A leucine set among the prolines and serines of a loop is the most distinctive residue of this site on mouse laminin subunit gamma-3 (Lamc3). The site also takes in short strands and a glutamate-rich stretch. None of the antibody Fv designs described here has been made or assayed, so their structures and binding effects are all predictions.

Target sequence: HIRSDFRHGAGGWQIRSMGVSKRPLQWSQSGLLLGLRGGEELSAPKKFLGDQRLSYGQPVILTLQVPPGGSPPPIQLRLEGAGLALSLRPSSLPSPQDTRQPRRVQLQFLLQETSEEAESPLPTFHFQRLLSNLTALSIWTSGQGPGHSGQVLLCEVQLTSAWPQRELAPPASWVET

Starting Fv: VH: EVQLVESGGGLVQPGGSLRLSCAASGFTVSRYYMNWVRQAPGKGLEWVSIISSGGSTYYASWAKGRFTISRDNSKNTLYLQMNSLRAEDTAVYYCAREGRSWYEAFDIWGQGTLVTVSS VL: AYDMTQSPSTLSASVGDRVTITCQASQSIGSWLAWYQQKPGKAPKLLIHKASSLESGVPSRFKGSGSGTEFTLTISSLQPDDFATYYCQQYYYFENVDNAFGGGTKVEIK

This is the structural model for those sequences.
Amino acid sequence: HIRSDFRHGAGGWQIRSMGVSKRPLQWSQSGLLLGLRGGEELSAPKKFLGDQRLSYGQPVILTLQVPPGGSPPPIQLRLEGAGLALSLRPSSLPSPQDTRQPRRVQLQFLLQETSEEAESPLPTFHFQRLLSNLTALSIWTSGQGPGHSGQVLLCEVQLTSAWPQRELAPPASWVET
Amino acid sequence: EVQLVESGGGLVQPGGSLRLSCAASGFTVSRYYMNWVRQAPGKGLEWVSIISSGGSTYYASWAKGRFTISRDNSKNTLYLQMNSLRAEDTAVYYCAREGRSWYEAFDIWGQGTLVTVSS
Amino acid sequence: AYDMTQSPSTLSASVGDRVTITCQASQSIGSWLAWYQQKPGKAPKLLIHKASSLESGVPSRFKGSGSGTEFTLTISSLQPDDFATYYCQQYYYFENVDNAFGGGTKVEIK
């Protein structure tokens, strides 16, 4: 698995924007502030990029800290790779909760044929090609979550790998040269 | 043409069971959030259940334990299994697709199938 | 449990009138509210999503506004085709929800 937990800094994550003004990423011991403006996205460092085909059919897991009485904002996971671009919705849905303390919530984004471009006769091929040379992985939010009493923090991002526990070595197609 | 067609409605006794089907054409159900919504005669719309693109299921508080949403991807069909039916479950049942452009609400609806629960 | 409250339940109006329908959420839903129109014997038709975004093909006399817990649908000049029932719907919460839809507003000819 590939992971950012933000305990010791922003972990190479950056705000990416088409805008002119450079905006500093706000970070705390508990996570990154997920308070993006229109046209902004939170962009992942190089360790999440490149050939990520082992993560096909596996989740990207976001761990958020949500303020008391709040809910996570709607979040997209955006992927770019091999000249393709794609946005994913979370596989799990938020629920209302009555709590007086900040709580942690996990959102999962399944890396599978959920695509906004449904015109390809082989959607699996398009998704696999995108993952073979991932050039961007980023987090979008298009608004505030319900219960705007506080700020939502991004505490962890995990990219899950499909390595079975019984297979101790990668398939032969990866070993060489 | 994007289309949803419900079937399986009919007359059933209280305590009985019924399984509704929603056949989709023009799109792949497993790539969308799919919903069931019902409307009792002369009454308003009532959300019943959703299945996410990843297969997670959620229900209105009153439907939990009695109704089960599911899908069969090989048949491109959404289902609602309804058990322990009561008179207040009498309604037209619609299936509805949530739009894919990121929380666009229910953009495609079927024409509904009538379920009557009566002794 | 999560609720939507819609008012009025019935509204009588004449062609050309300005009509306003209100929805209130029991908890903040941000902007994740939709408006639907339904005519007798027909499935609902989506008019507005994300509180204020007009669906393609919907006349510009329909306007949605609001955020958080309070939302309005306004018809600036009522036309004969607009006599129908209107529903608001939150589409953010799907767990611990009694009903995502408001109770409806029937707009009738005066």

The prefixes H: and L: mark the heavy and light chains, unprefixed residues belong to the target, and numbering is sequential along each chain rather than by an antibody scheme. Each step applies script-chosen replacements to the best design so far, the incumbent. The starting Fv has no reliably modelled position on the target.

Step 1 pairs H:R31S in CDR-H1 with L:Y93S in CDR-L3, and predicted binding is unchanged, remaining poor. Both replacements exchange a large side chain, one charged and one aromatic, for a small hydroxyl-bearing one. Neither design docks convincingly, so there are no contacts to compare, and the starting Fv stays the incumbent.

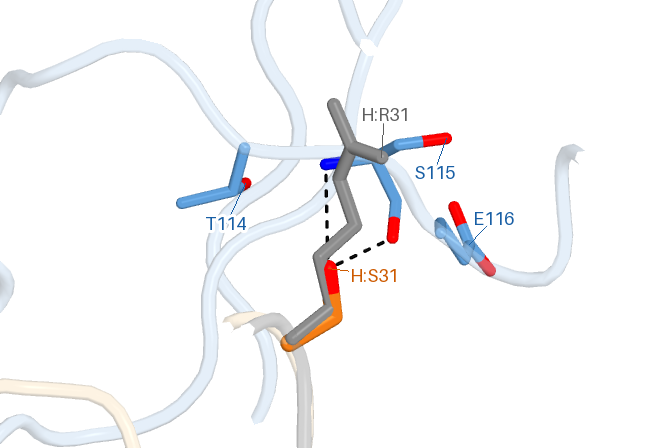
H:R31S near Thr114, Ser115 and Glu116, with the old binder laid onto the new pose, the old side chain in gray, the new one in orange and target residues in blue. These views use one predicted model apiece and draw its polar contacts as dashes; only those that persist from model to model count as bonds in the text.

Step 2, H:W102Y in CDR-H3, is predicted to be neutral. A phenol in place of the indole keeps the position aromatic while reducing its bulk, but the placement of the Fv remains just as uncertain. The replacement is not kept.

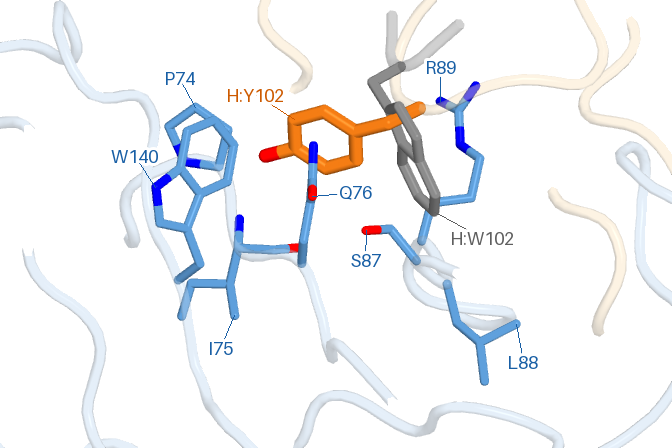
H:W102Y shown with Pro74, Ile75, Gln76, Arg89 and Trp140.

Step 3 combines L:Y93S and L:F94W in CDR-L3 and comes out far ahead in the prediction. The Fv now has a defined pose, in which L:Ser93 hydrogen-bonds to Ser71 and L:Trp94 rests against Pro72, Leu93 and Leu107. A small polar residue plausibly suits the close approach to Ser71, while an aromatic ring covers the nonpolar patch beside it. The gain cannot be assigned to either replacement alone, and the same serine did not help alongside H:R31S. Both are carried forward.

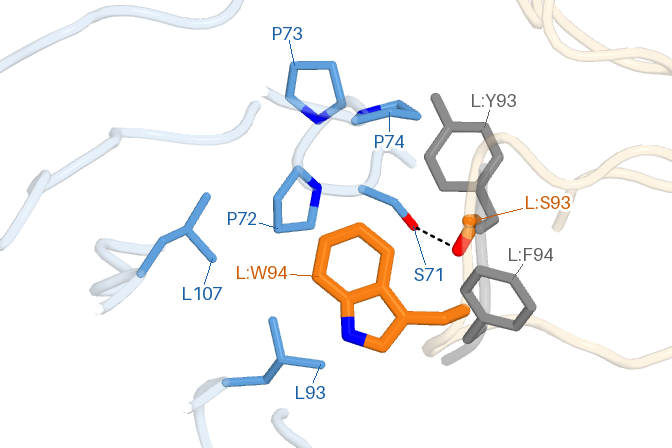
L:Y93S and L:F94W with Ser71, Pro72, Leu93 and Leu107, the old binder superposed on the new pose.

Step 4 introduces H:Y103L in CDR-H3, leaving predicted binding essentially unchanged. H:Tyr103 lies against Pro74, Ile75 and Arg89 and hydrogen-bonds to the Ile75 backbone, whereas the leucine meets Trp140 instead. Elsewhere, a backbone hydrogen bond from H:Gly99 to Arg89 is lost and H:Arg100 gains a salt bridge with Glu119. Such exchanges may offset one another, and the incumbent stands.

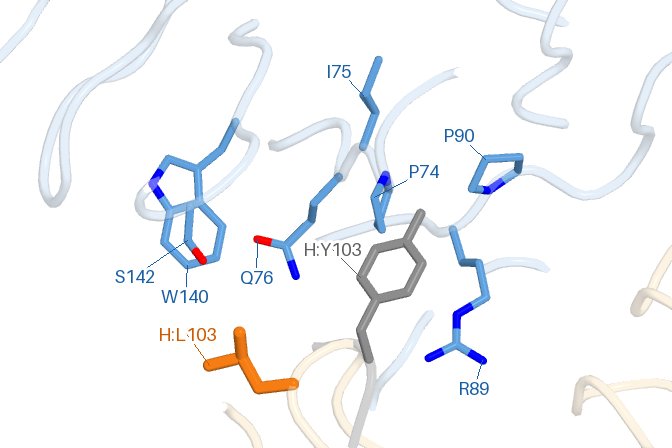
H:Y103L among Pro74, Ile75, Arg89 and Trp140.

Step 5 makes H:A105Y and H:I108Y in CDR-H3 together with L:W94F, giving a poorer predicted binder. Neither heavy-chain position holds a lasting contact before or after, and L:Phe94 fails to keep the tryptophan's hold on Pro72, Leu93 and Leu107. The Fv shifts, and L:Asn96 loses its hydrogen bond to Ser71. The bulky tyrosines may reshape CDR-H3, but their effect is not separated from that of the phenylalanine. All three are dropped.

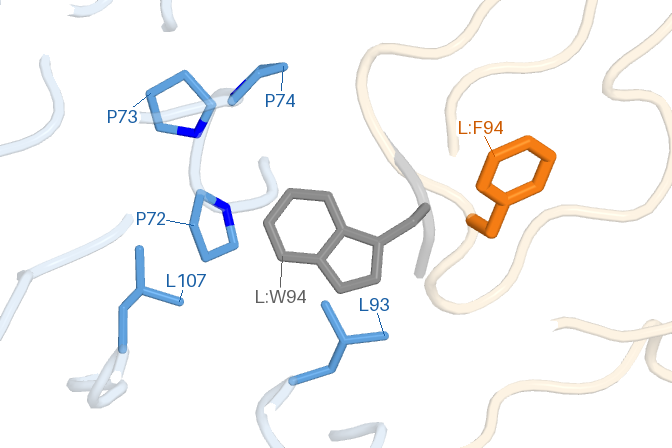
L:W94F beside Pro72, Pro73, Pro74, Leu93 and Leu107.

Step 6, H:Y103F, comes out about level in the prediction. Removing the hydroxyl removes the hydrogen bond to the Ile75 backbone, but the ring stays on Pro74 and Ile75, exchanging Arg89 for Gln76 and Trp140. That hydrogen bond therefore appears dispensable here. The incumbent keeps its tyrosine.

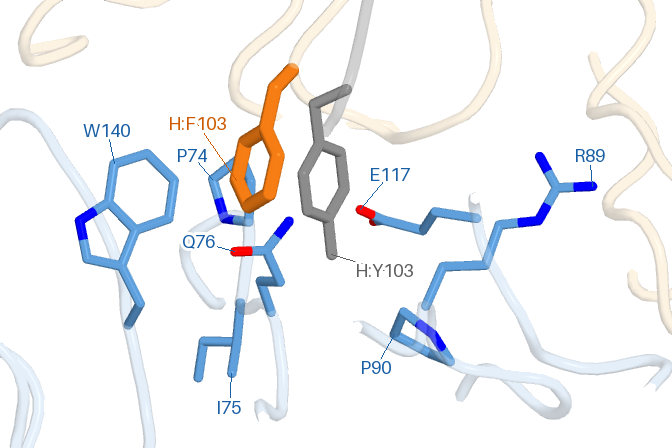
H:Y103F with Pro74, Ile75, Gln76, Arg89 and Trp140.

With H:W102S in step 7, predicted binding is about the same. The indole lies against Gln76 and Trp140, while the much smaller serine only grazes Gln76, Glu117 and Ser142. H:Arg31 meanwhile leaves Thr114 and forms a salt bridge with Glu119. Either the indole contributes little or this rearrangement compensates for its loss. The serine is not adopted.

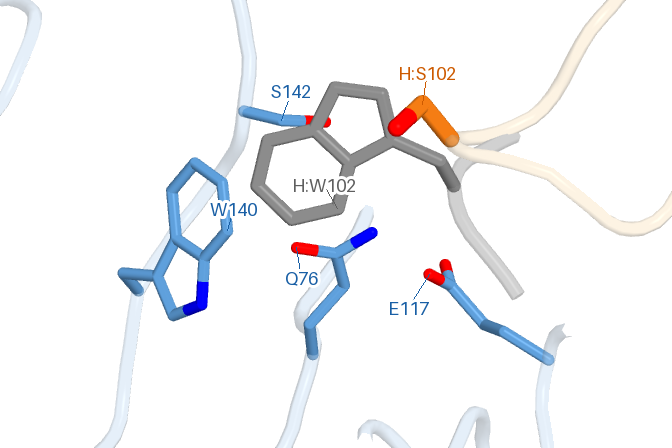
H:W102S near Gln76, Glu117, Trp140 and Ser142.

Step 8 groups H:Y103R and H:E104D in CDR-H3 with L:W94F, and the set is predicted to be neutral. H:Arg103 retains contact with Pro74 but brings its positive charge close to Arg89. H:Asp104 similarly approaches the like-charged Glu119, where the glutamate had no persistent partner. The pose moves, and L:Phe94 only brushes Leu93. These changes look unfavorable, so the contacts do not readily explain the level result, although new hydrogen bonds from H:Arg31 and H:Arg100 to the target backbone may help. The incumbent is retained.

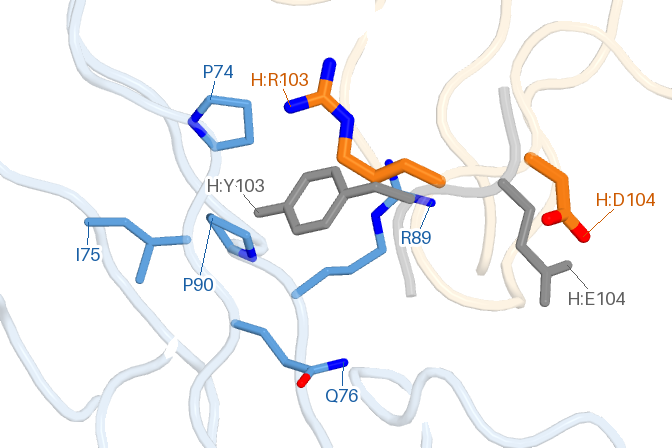
H:Y103R and H:E104D with Pro74, Ile75, Gln76, Arg89 and Pro90.

Step 9 joins H:I50F in CDR-H2 to H:W102Y and H:Y103F, and predicted binding is improved. H:Phe50 reaches Leu93, whereas the isoleucine made no sustained contact. The CDR-H3 rings roughly trade places: H:Tyr102 lies across Pro74, Ile75, Gln76, Arg89 and Pro90 and takes over the hydrogen bond to the Ile75 backbone, while H:Phe103 moves to Trp140. Added nonpolar cover for Leu93 is an attractive explanation, since each CDR-H3 replacement was neutral alone in an earlier step, but the three may act together. All enter the new incumbent.

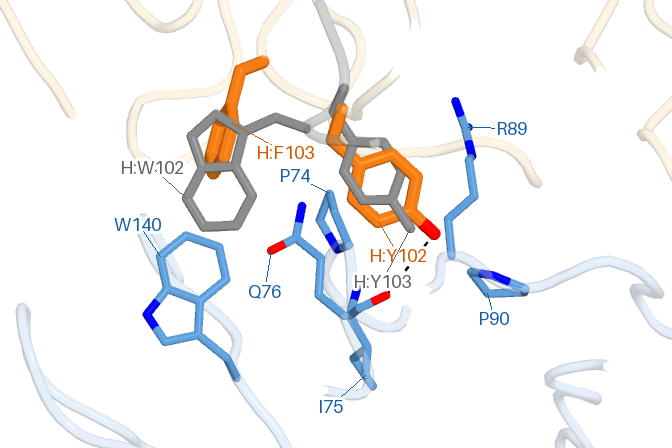
H:W102Y and H:Y103F with Pro74, Ile75, Gln76, Arg89, Pro90 and Trp140, the old binder overlaid on the new pose.

Step 10 applies L:W94F and L:N99H in CDR-L3 and comes out neither ahead nor behind in the prediction. In this incumbent, L:Trp94 contacts Pro72, Leu93, Pro94, Val105 and Leu107, and the smaller phenyl ring keeps all but Val105. Neither L:Asn99 nor L:His99 engages the target consistently. The nonpolar patch thus stays largely covered, which may account for the tolerance. Neither replacement is retained.

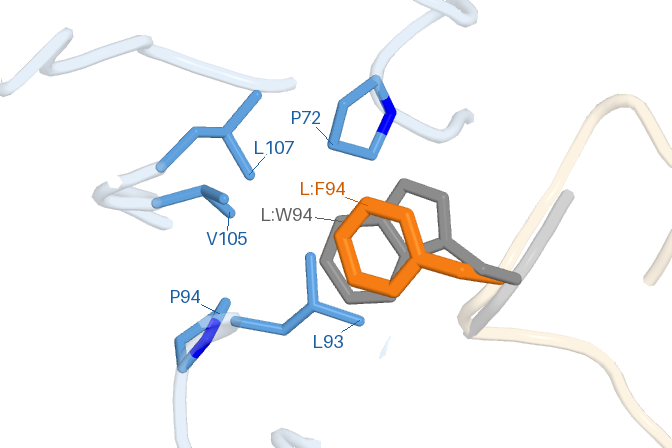
L:W94F with Pro72, Leu93, Pro94, Val105 and Leu107.

In step 11, H:Y102W, L:W94F and L:N99W together leave predicted binding unchanged. H:Trp102 returns to Gln76 and Trp140, giving up the tyrosine's broader contact and its hydrogen bond to Ile75. L:Phe94 again covers most of its patch, and even a tryptophan at L:99 finds no stable partner on the target. The complex seems able to accommodate either ring at H:102, and the incumbent stays.

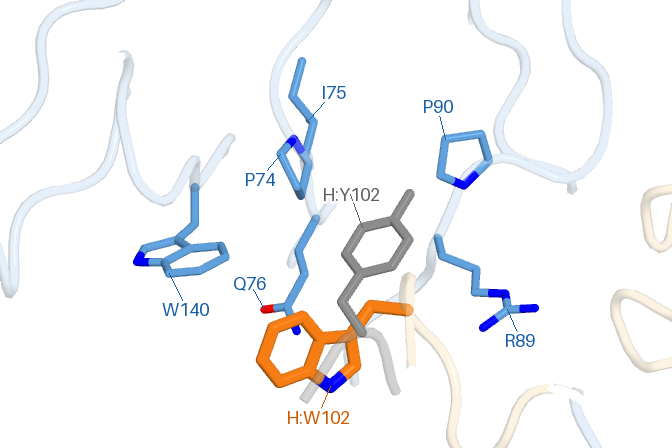
H:Y102W alongside Pro74, Ile75, Gln76, Arg89 and Trp140.

Step 12 couples H:F27M in CDR-H1 with L:S93N, a pair predicted to be neutral. H:Phe27 makes only a glancing contact with Glu119, so little is lost when the methionine makes none that lasts. L:Asn93 preserves the hydrogen bond to Ser71, suggesting that a compact amide can do the work of the hydroxyl. The pair is not carried forward.

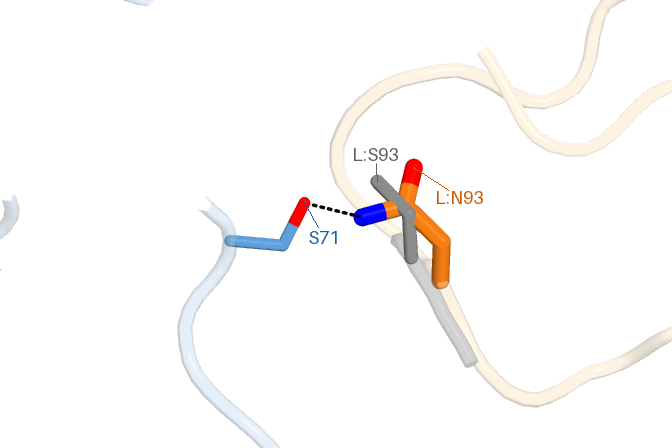
L:S93N next to Ser71.

Step 13 restores a hydroxyl with H:F103Y, and predicted binding is much the same. The phenylalanine's contact with Trp140 disappears, and the tyrosine settles on no other target residue. In CDR-H1, H:Thr28 gains a hydrogen bond to Glu116, and H:Tyr32 bonds to the Glu116 backbone and to Glu117. The Trp140 contact appears minor or replaceable, and H:Phe103 remains.

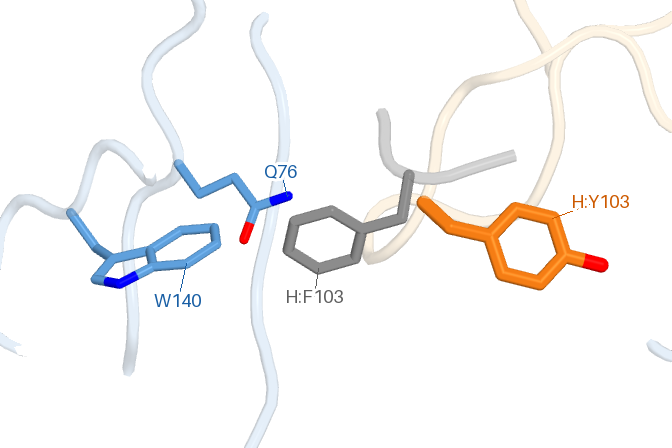
H:F103Y near Gln76 and Trp140.

Step 14 makes L:W94F alone and comes out slightly ahead in the prediction. The phenyl ring keeps Pro72, Leu93, Pro94 and Leu107 and gives up Val105. H:Ser52 gains contact with Leu93, and H:Arg100 reaches Glu117 and the Ala118 backbone, while L:Tyr92 loses Ser71. The smaller ring may let the heavy chain settle a little differently, but the margin is narrow, and no benefit appeared when other replacements accompanied this one. It is kept.

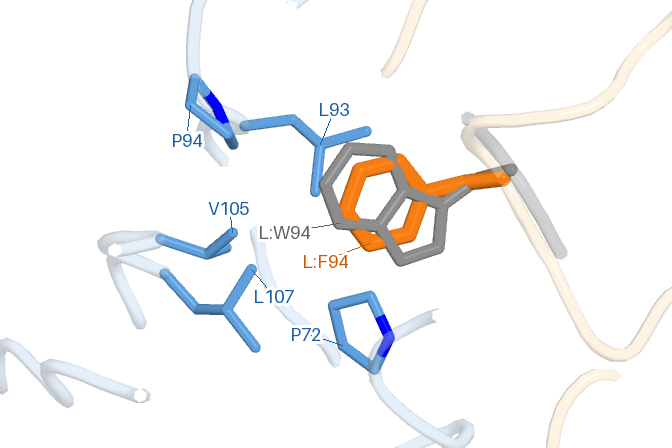
L:W94F shown among Pro72, Leu93, Pro94, Val105 and Leu107.

The design from step 14 is the best overall and a far better predicted binder than the start. It carries H:I50F, H:W102Y, H:Y103F and L:Y93S, with L:94 back at its original phenylalanine.

Final Fv: VH: EVQLVESGGGLVQPGGSLRLSCAASGFTVSRYYMNWVRQAPGKGLEWVSFISSGGSTYYASWAKGRFTISRDNSKNTLYLQMNSLRAEDTAVYYCAREGRSYFEAFDIWGQGTLVTVSS VL: AYDMTQSPSTLSASVGDRVTITCQASQSIGSWLAWYQQKPGKAPKLLIHKASSLESGVPSRFKGSGSGTEFTLTISSLQPDDFATYYCQQYYSFENVDNAFGGGTKVEIK

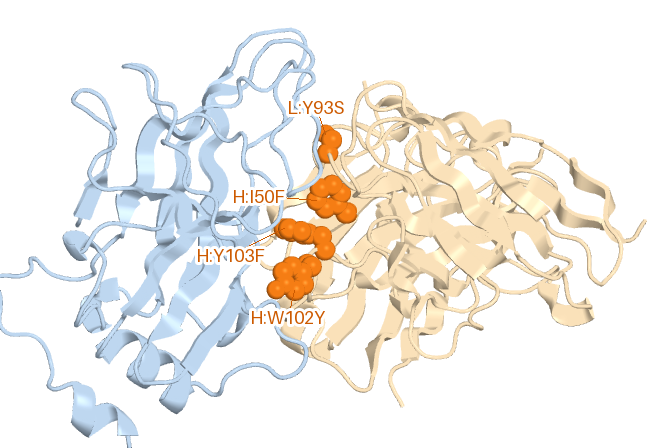
The whole final complex, with the target in pale blue, the binder in pale orange and side chains that differ from the start as orange spheres.

The predictions favor a binder that surrounds Leu93 with aromatic side chains, here H:Tyr33, H:Phe50, H:Tyr58 and L:Phe94, while CDR-H1 and CDR-H2 hydrogen-bond to the target backbone from Pro90 to Pro94. At L:94, either phenylalanine or tryptophan can extend this cover to Pro72 and Leu107, with phenylalanine slightly preferred in the final setting. At L:93, a small polar residue, serine or asparagine, suits Ser71. Every confidently docked design has one, although that replacement is never tested alone.

In CDR-H3, the favored designs place a ring on Pro74, Ile75 and Arg89. Either H:102 or H:103 can supply it, and both positions tolerate substitution; in the final model H:Phe103 does so, while H:Tyr102 contacts Gln76. Complementary charges complete the modelled interface, with H:Glu98 paired with Arg89, L:Glu95 with Arg103, and H:Arg100 lying along Glu116 and Glu117. The predictions show no reward for the designs that enlarge L:99 or put like charges near Arg89 and Glu119, and they disfavor the combination that includes tyrosines at H:105 and H:108, where the added bulk finds no target surface.